Scientist: Which surface does this minibinder cover on its target, a cold-shock protein from Neisseria?

The target sequence is MRYYGTITRWNSKRGFGAATIEDTGQEIFLALAAFTTLTRLPAEGQHISFNITEGRRGRKEAENVCFTLDCADCFDVLVPPPKNPSPANRPSSA

The starting binder is SPSDEEREFVEKYRRFFKENPELAREIIKKSYGENVDFEKLDIEAVVREFAKDAAEFKKEVNGDEEN

The two are predicted to dock like this:
Amino acid sequence: MRYYGTITRWNSKRGFGAATIEDTGQEIFLALAAFTTLTRLPAEGQHISFNITEGRRGRKEAENVCFTLDCADCFDVLVPPPKNPSPANRPSSA
Amino acid sequence: SPSDEEREFVEKYRRFFKENPELAREIIKKSYGENVDFEKLDIEAVVREFAKDAAEFKKEVNGDEEN
């Protein structure tokens, strides 16, 4: 089951927080280790997708967490260049 | 002694720090200050402290401390 939500609480000093599930408004715990790939630290307001797992005493947490843009096969990473890019615009091509 | 859930978070934070050293440094600096000495840091103590707080917050989110 894949869920979608927004990070609504984030403790930057400890690397955990909660997301609010889009359809239900229910909070779900998440920690950094639940993210499959991180290039930057999470923050409030970021949109994520995840699965929910149930741990001890019926306590739920998010797992296999992805930022929605990262899970979309990085279309934003492949933004095509302008029709006539400046020579300095693509130095990495050398 | 730490709970089973806390021990699970210990393993999760330990793995995260090993796999994401640059992000781990950012978080540790937020926690312990910009001048922390990573070469002398007791990483296992950090992991245990973070795991304890994570387990406590998970209880809160799951309503163990709700009205």

Colleague: It covers a face of strands bearing the target's Phe16 and Phe29, bordered by Arg9, Arg14, Arg56, Arg59 and Glu61, and a neighbouring patch of Leu32, Leu38 and Leu41. All structures and outcomes here come from computer prediction, not from an assay.

Scientist: Evaluate the effect of F57R/V61A on affinity.

Colleague: Predicted affinity drops sharply. In the binder's third helix, Phe57 lies across the target's Phe16, Gly17, Ala18 and Phe29, while Val61 meets its Glu27, Ile28 and Phe29. The variant cannot be placed reliably. Putting a charge on that aromatic face while shrinking its neighbour probably undermines the hydrophobic centre.

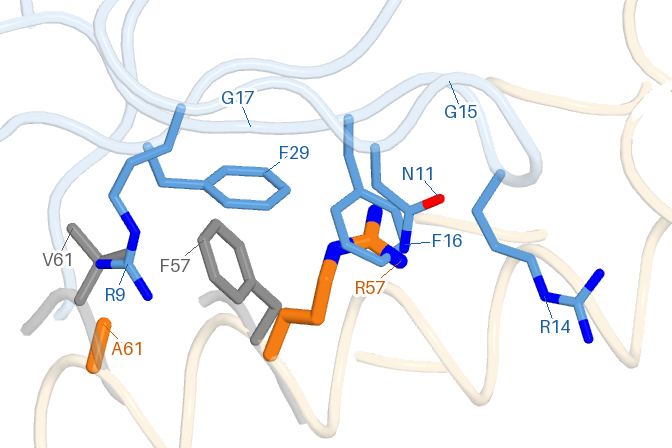
F57R/V61A laid onto the parent's pose near target Phe16 and Phe29, with old side chains gray, new ones orange and target residues blue. The close-ups each come from a single predicted structure, whose polar contacts are dashed; the text goes by what most predictions agree on, which may be fewer bonds.

Scientist: Does L23M/F57L leave binding intact?

Colleague: No, it is predicted to impair binding badly. Leu57 still reaches the target's Phe16 and Phe29 but misses Arg9 and Ala18. In the second helix, Met23 keeps the target's Leu41 but lets go of Leu38 and Arg40. Both replacements are hydrophobic, so shape seems to matter too.

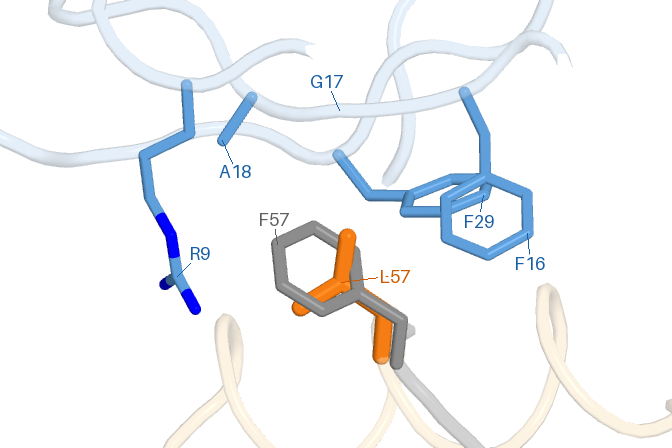
F57L beside target Arg9, Phe16, Ala18 and Phe29.

Scientist: Is K12Y/F16Y worth pursuing?

Colleague: No, it is expected to bind much worse. In the first helix, Tyr12 still touches the target's Ala33 but cannot make lysine's salt bridge to its Glu61. Tyr16 stays against the target's Leu32 and Leu38, bringing a hydroxyl to a greasy patch. Either could be costly.

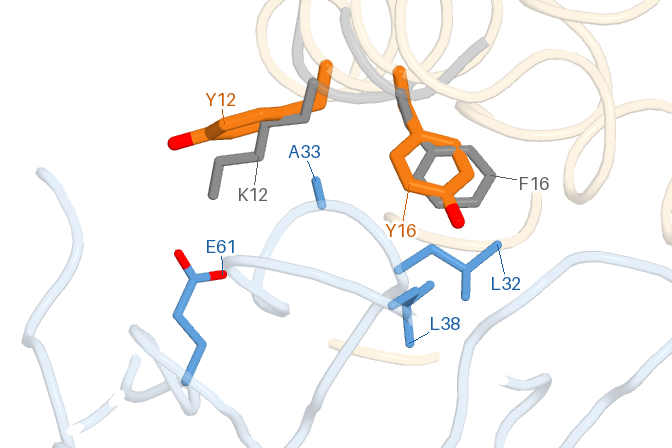
K12Y/F16Y with target Leu32, Ala33, Leu38 and Glu61.

Scientist: How would you describe the impact of S31A/D64E?

Colleague: Positive, by prediction, so this becomes the parent sequence. In the second helix, Ala31 trades serine's hydrogen bond to the target's Arg14 for contact with its Lys13. In the binder's tail, Glu64 keeps the salt bridge to the target's Arg59. Alanine's preference for helices or glutamate's longer reach may help.

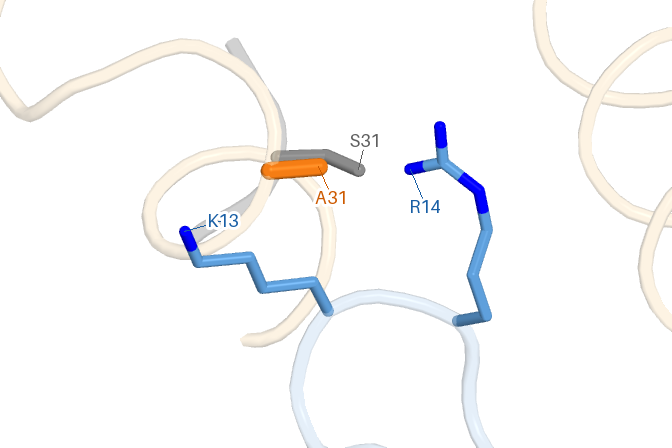
S31A next to target Lys13 and Arg14.

Scientist: State how D4E/K12R alters the interaction.

Colleague: The modelled interaction is enhanced, and both edits join the parent sequence. Glu4 rests against the target's Arg56, as aspartate did, and Arg12 retains the contact with its Ala33 and the bridge to its Glu61. The partners are the same, so the contacts don't explain the gain.

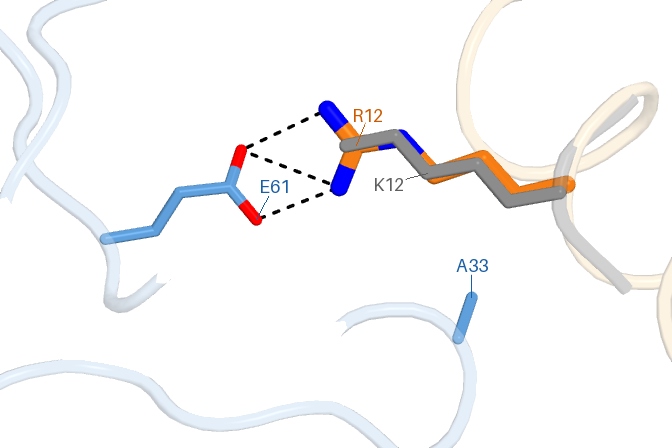
K12R with target Ala33 and Glu61.

Scientist: Is I27K/E64Q a stronger binder?

Colleague: No, it is predicted to be far weaker. The binder's Ile27 nestles among the target's Lys13, Arg14 and Leu41; lysine gives that up for a hydrogen bond to the backbone of its Ser12. Gln64 stays beside the target's Arg59 without a salt bridge. Both edits make the binder more positive, which probably suits this basic surface poorly.

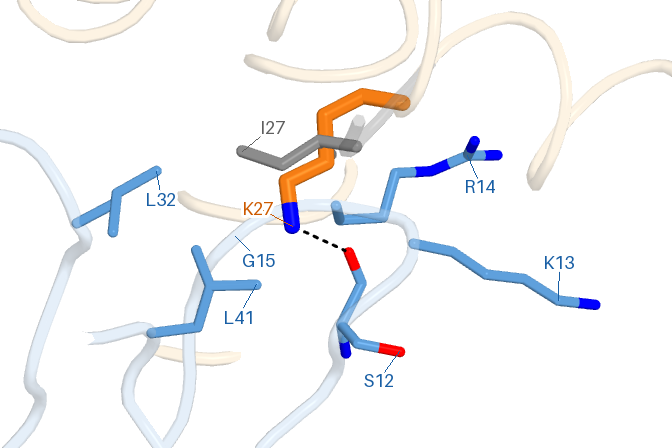
I27K among target Ser12, Lys13, Arg14 and Leu41.

Scientist: What does E5D/E64V do to affinity?

Colleague: Computed affinity decreases. In the first helix, Asp5 preserves glutamate's salt bridge to the target's Arg59, whereas Val64 loses its own bridge to that arginine and finds no lasting contact. The missing acid is the likelier cause, though the edits come together.

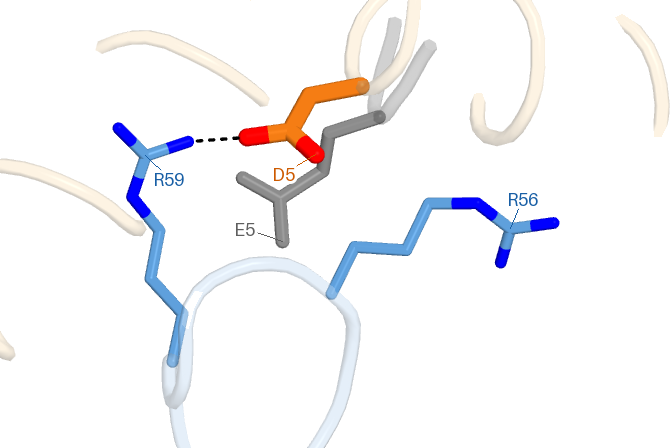
E5D near target Arg56 and Arg59.

Scientist: Does binding survive Y13F/F50A?

Colleague: The prediction has it heavily impaired. The binder's Tyr13 hydrogen-bonds to the backbone of the target's Arg14, and its Phe50 leans on that same arginine. Phe13 lacks the hydroxyl and Ala50 the ring, so each only grazes it. The hold on that target loop presumably loosens.

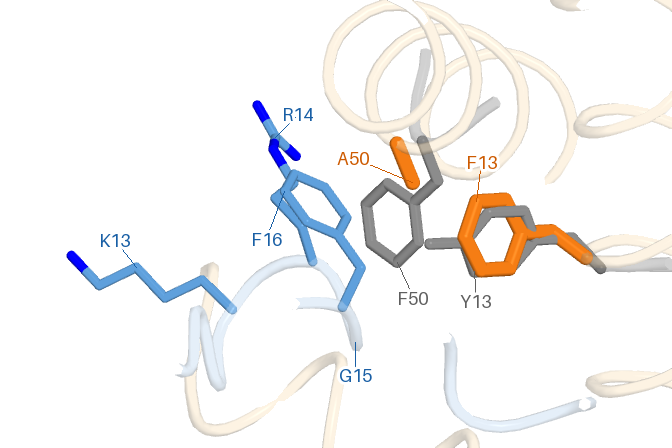
Y13F/F50A around target Arg14, Gly15 and Phe16.

Scientist: Is A31Q/E60Y worth taking further?

Colleague: Not for binding, which is predicted to be about unchanged, so the parent sequence stays. Gln31 keeps the target's Lys13 and adds a hydrogen bond to its Arg14. In the third helix, Tyr60 gives up glutamate's salt bridge to the target's Arg9. The effects may cancel, or both may be small.

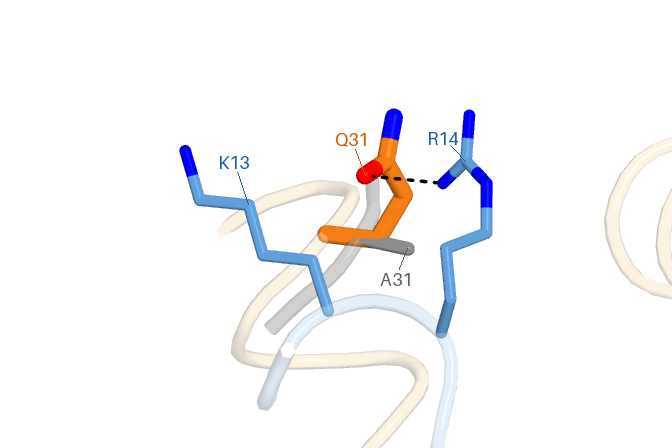
A31Q beside target Lys13 and Arg14.

Scientist: What is the impact of F50I/N62P?

Colleague: Strongly negative, going by the model. Ile50 still meets the target's Arg14 and adds its Phe16. Pro62 loses asparagine's contact with the target's Arg59 and hydrogen bond to the Lys60 backbone, and proline may distort the end of the third helix. The binder's Tyr13 also changes partners, suggesting a shifted fit.

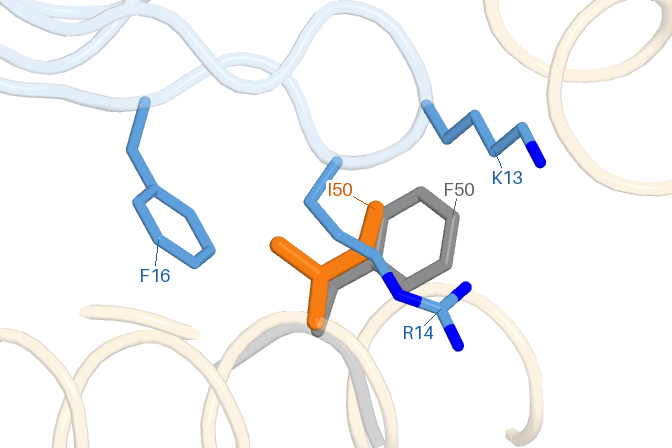
F50I with target Lys13, Arg14 and Phe16.

Scientist: How does F16M/K59I alter the interaction?

Colleague: The predicted interaction is greatly diminished. The binder's Phe16 covers the target's Leu32 and Leu38, and its Lys59 sits near the like-charged target Arg59. No trustworthy arrangement emerges for the variant, so there are no new contacts to read. Relieving repulsion ought to help, which casts suspicion on losing the ring, but that is only inference.

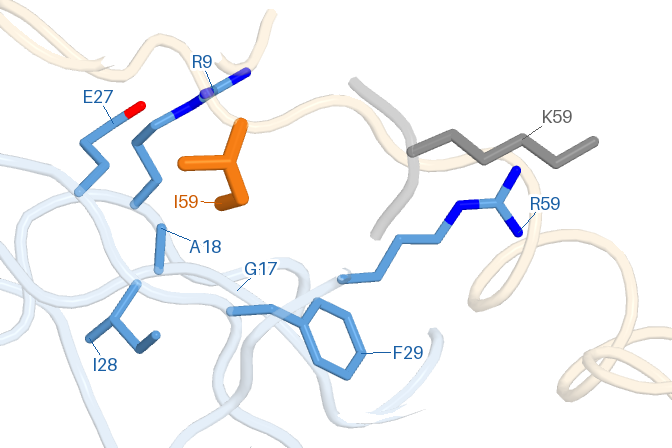
K59I laid onto the parent's pose, with target Glu27, Phe29 and Arg59.

Scientist: Does K30E/D53N bind more strongly?

Colleague: No, much more weakly in the prediction. In the second helix, Glu30 keeps the target's Ser12 but loses Lys13. In the third, Asn53 still touches the target's Arg14 and Phe16, but lacks the charge for aspartate's salt bridge to Arg14. That bridge may be important.

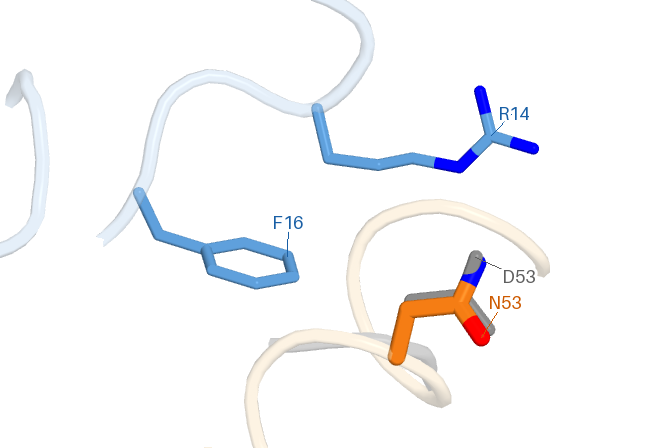
D53N against target Arg14 and Phe16.

Scientist: Evaluate A31S/K58F for affinity.

Colleague: Expected affinity falls steeply. Ser31 hydrogen-bonds to the target's Arg14 and Lys13 backbone. In the third helix, Phe58 touches the target's Phe29, Arg59 and Glu61 as lysine did, but forfeits the salt bridge to Glu61. Serine is the starting residue at 31, so the lysine is the likelier large loss.

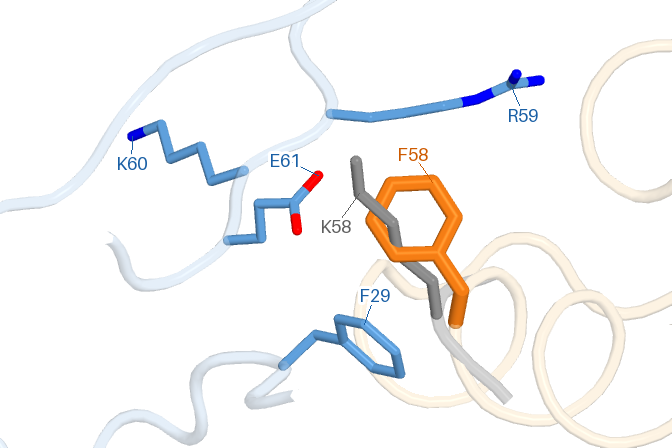
K58F among target Phe29, Arg59 and Glu61.

Scientist: Does I27L/K30E leave binding intact?

Colleague: Yes, and it is predicted to improve it, making this the parent sequence. Leu27 keeps the target's Lys13 and Arg14 but leaves Leu41, Glu30 only brushes its Ser12 and Lys13, and the binder's Leu23 gains the target's Arg40. Removing a positive charge near that basic loop may help. K30E also appears with D53N, so that earlier drop now points more toward D53N.

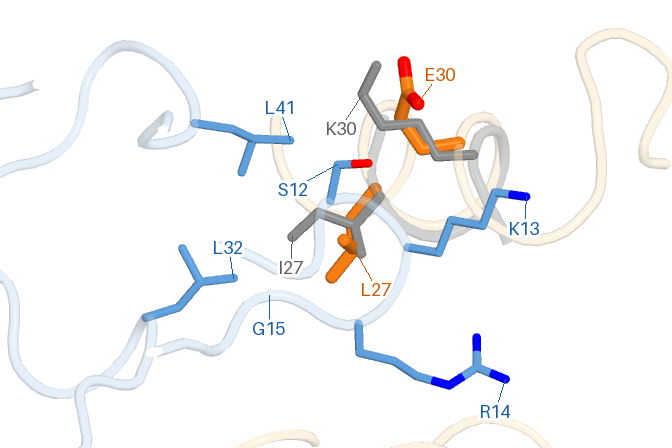
I27L/K30E near target Ser12, Lys13, Arg14 and Leu41.

Scientist: Is E30W/N62Y worth pursuing?

Colleague: No, its modelled binding is far worse. Trp30 reaches the target's Ser12 and Leu41, and Tyr62 keeps asparagine's partners while adding the target's Phe29. But the binder's Val61 loses that Phe29, and its Arg12 and Leu23 lose the target's Ala33 and Arg40, respectively. The bulky rings may gain contacts by displacing better ones.

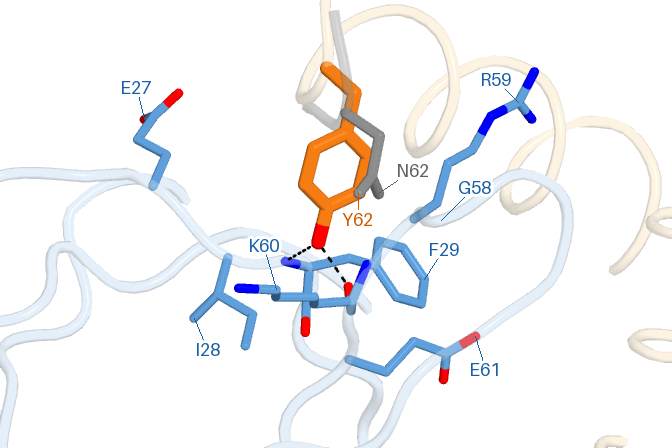
N62Y beside target Phe29, Arg59 and Lys60.

Scientist: How would you describe the impact of R12Y/E60D?

Colleague: Very negative, most likely, on the computed result. Asp60 keeps the salt bridge to the target's Arg9, while Tyr12 touches its Ala33 but loses the bridge to Glu61. Both variants with Tyr12 fare badly, suggesting a need for positive charge there, though each carries another edit.

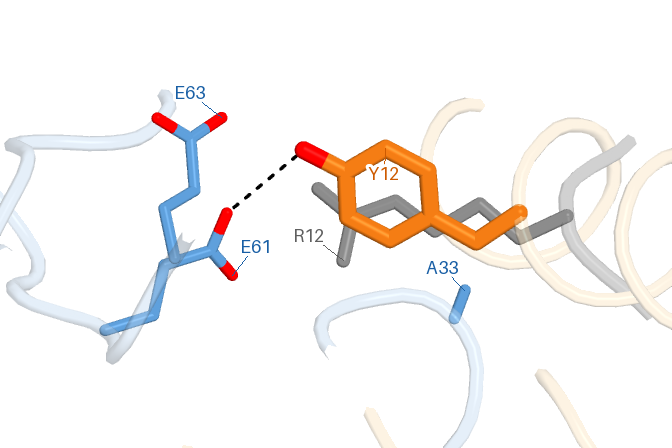
R12Y with target Ala33 and Glu61.

Scientist: State how L23V/D53G changes the interaction.

Colleague: It is predicted to weaken greatly. The binder's Leu23 spans the target's loop from Leu38 to Leu41, whereas the shorter valine only skims its Leu32. Gly53 loses the bridge to the target's Arg14, as does the binder's Glu49, and glycine may also destabilize the helix.

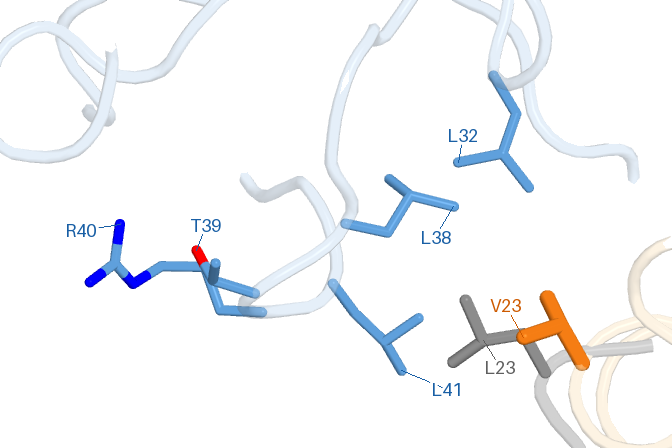
L23V near target Leu32, Leu38, Arg40 and Leu41.

Scientist: Which design comes out best overall?

Colleague: The one carrying D4E/K12R/I27L/K30E/S31A/D64E, with a confidently modelled interface and far better predicted binding than the start.

Its sequence is SPSEEEREFVERYRRFFKENPELARELIKEAYGENVDFEKLDIEAVVREFAKDAAEFKKEVNGEEEN

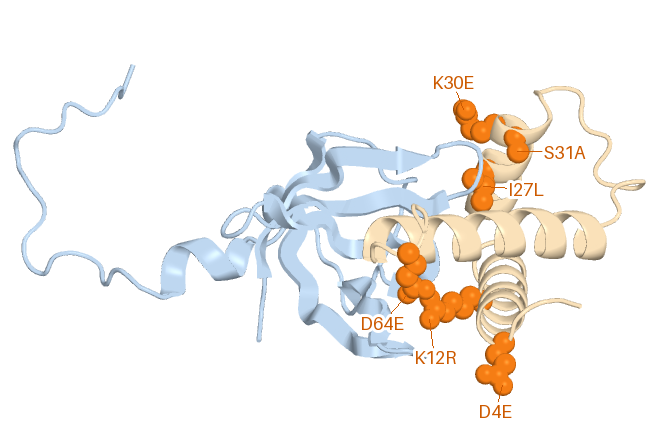
The final complex, with the target pale blue, the binder pale orange and side chains that differ from the start as orange spheres.

Scientist: So what does this target want from a binder?

Colleague: The edits come in pairs, so single positions remain inferences. The predictions favor a hydrophobic centre, with the binder's Phe57 and Val61 on the target's aromatic strands, and its Phe16 and Leu23 on the leucine patch. Around the target's Arg14, they favor Tyr13 for its hydroxyl, Phe50 for its ring, acids at 49 and 53, and an aliphatic residue at 27.

At the rim they favor complementary charge: binder acids at 4, 5, 8 and 64 facing the target's Arg56 and Arg59, and basic residues at 12 and 58 facing its Glu61. Binder positions 31 and 60 look more tolerant. The predictions argue against shrinking the hydrophobic anchors, putting positive charge at 27 or 57, neutralizing the bridges to the target's Arg14, Arg59 or Glu61, and placing proline, glycine or extra bulky rings in the contacting helices.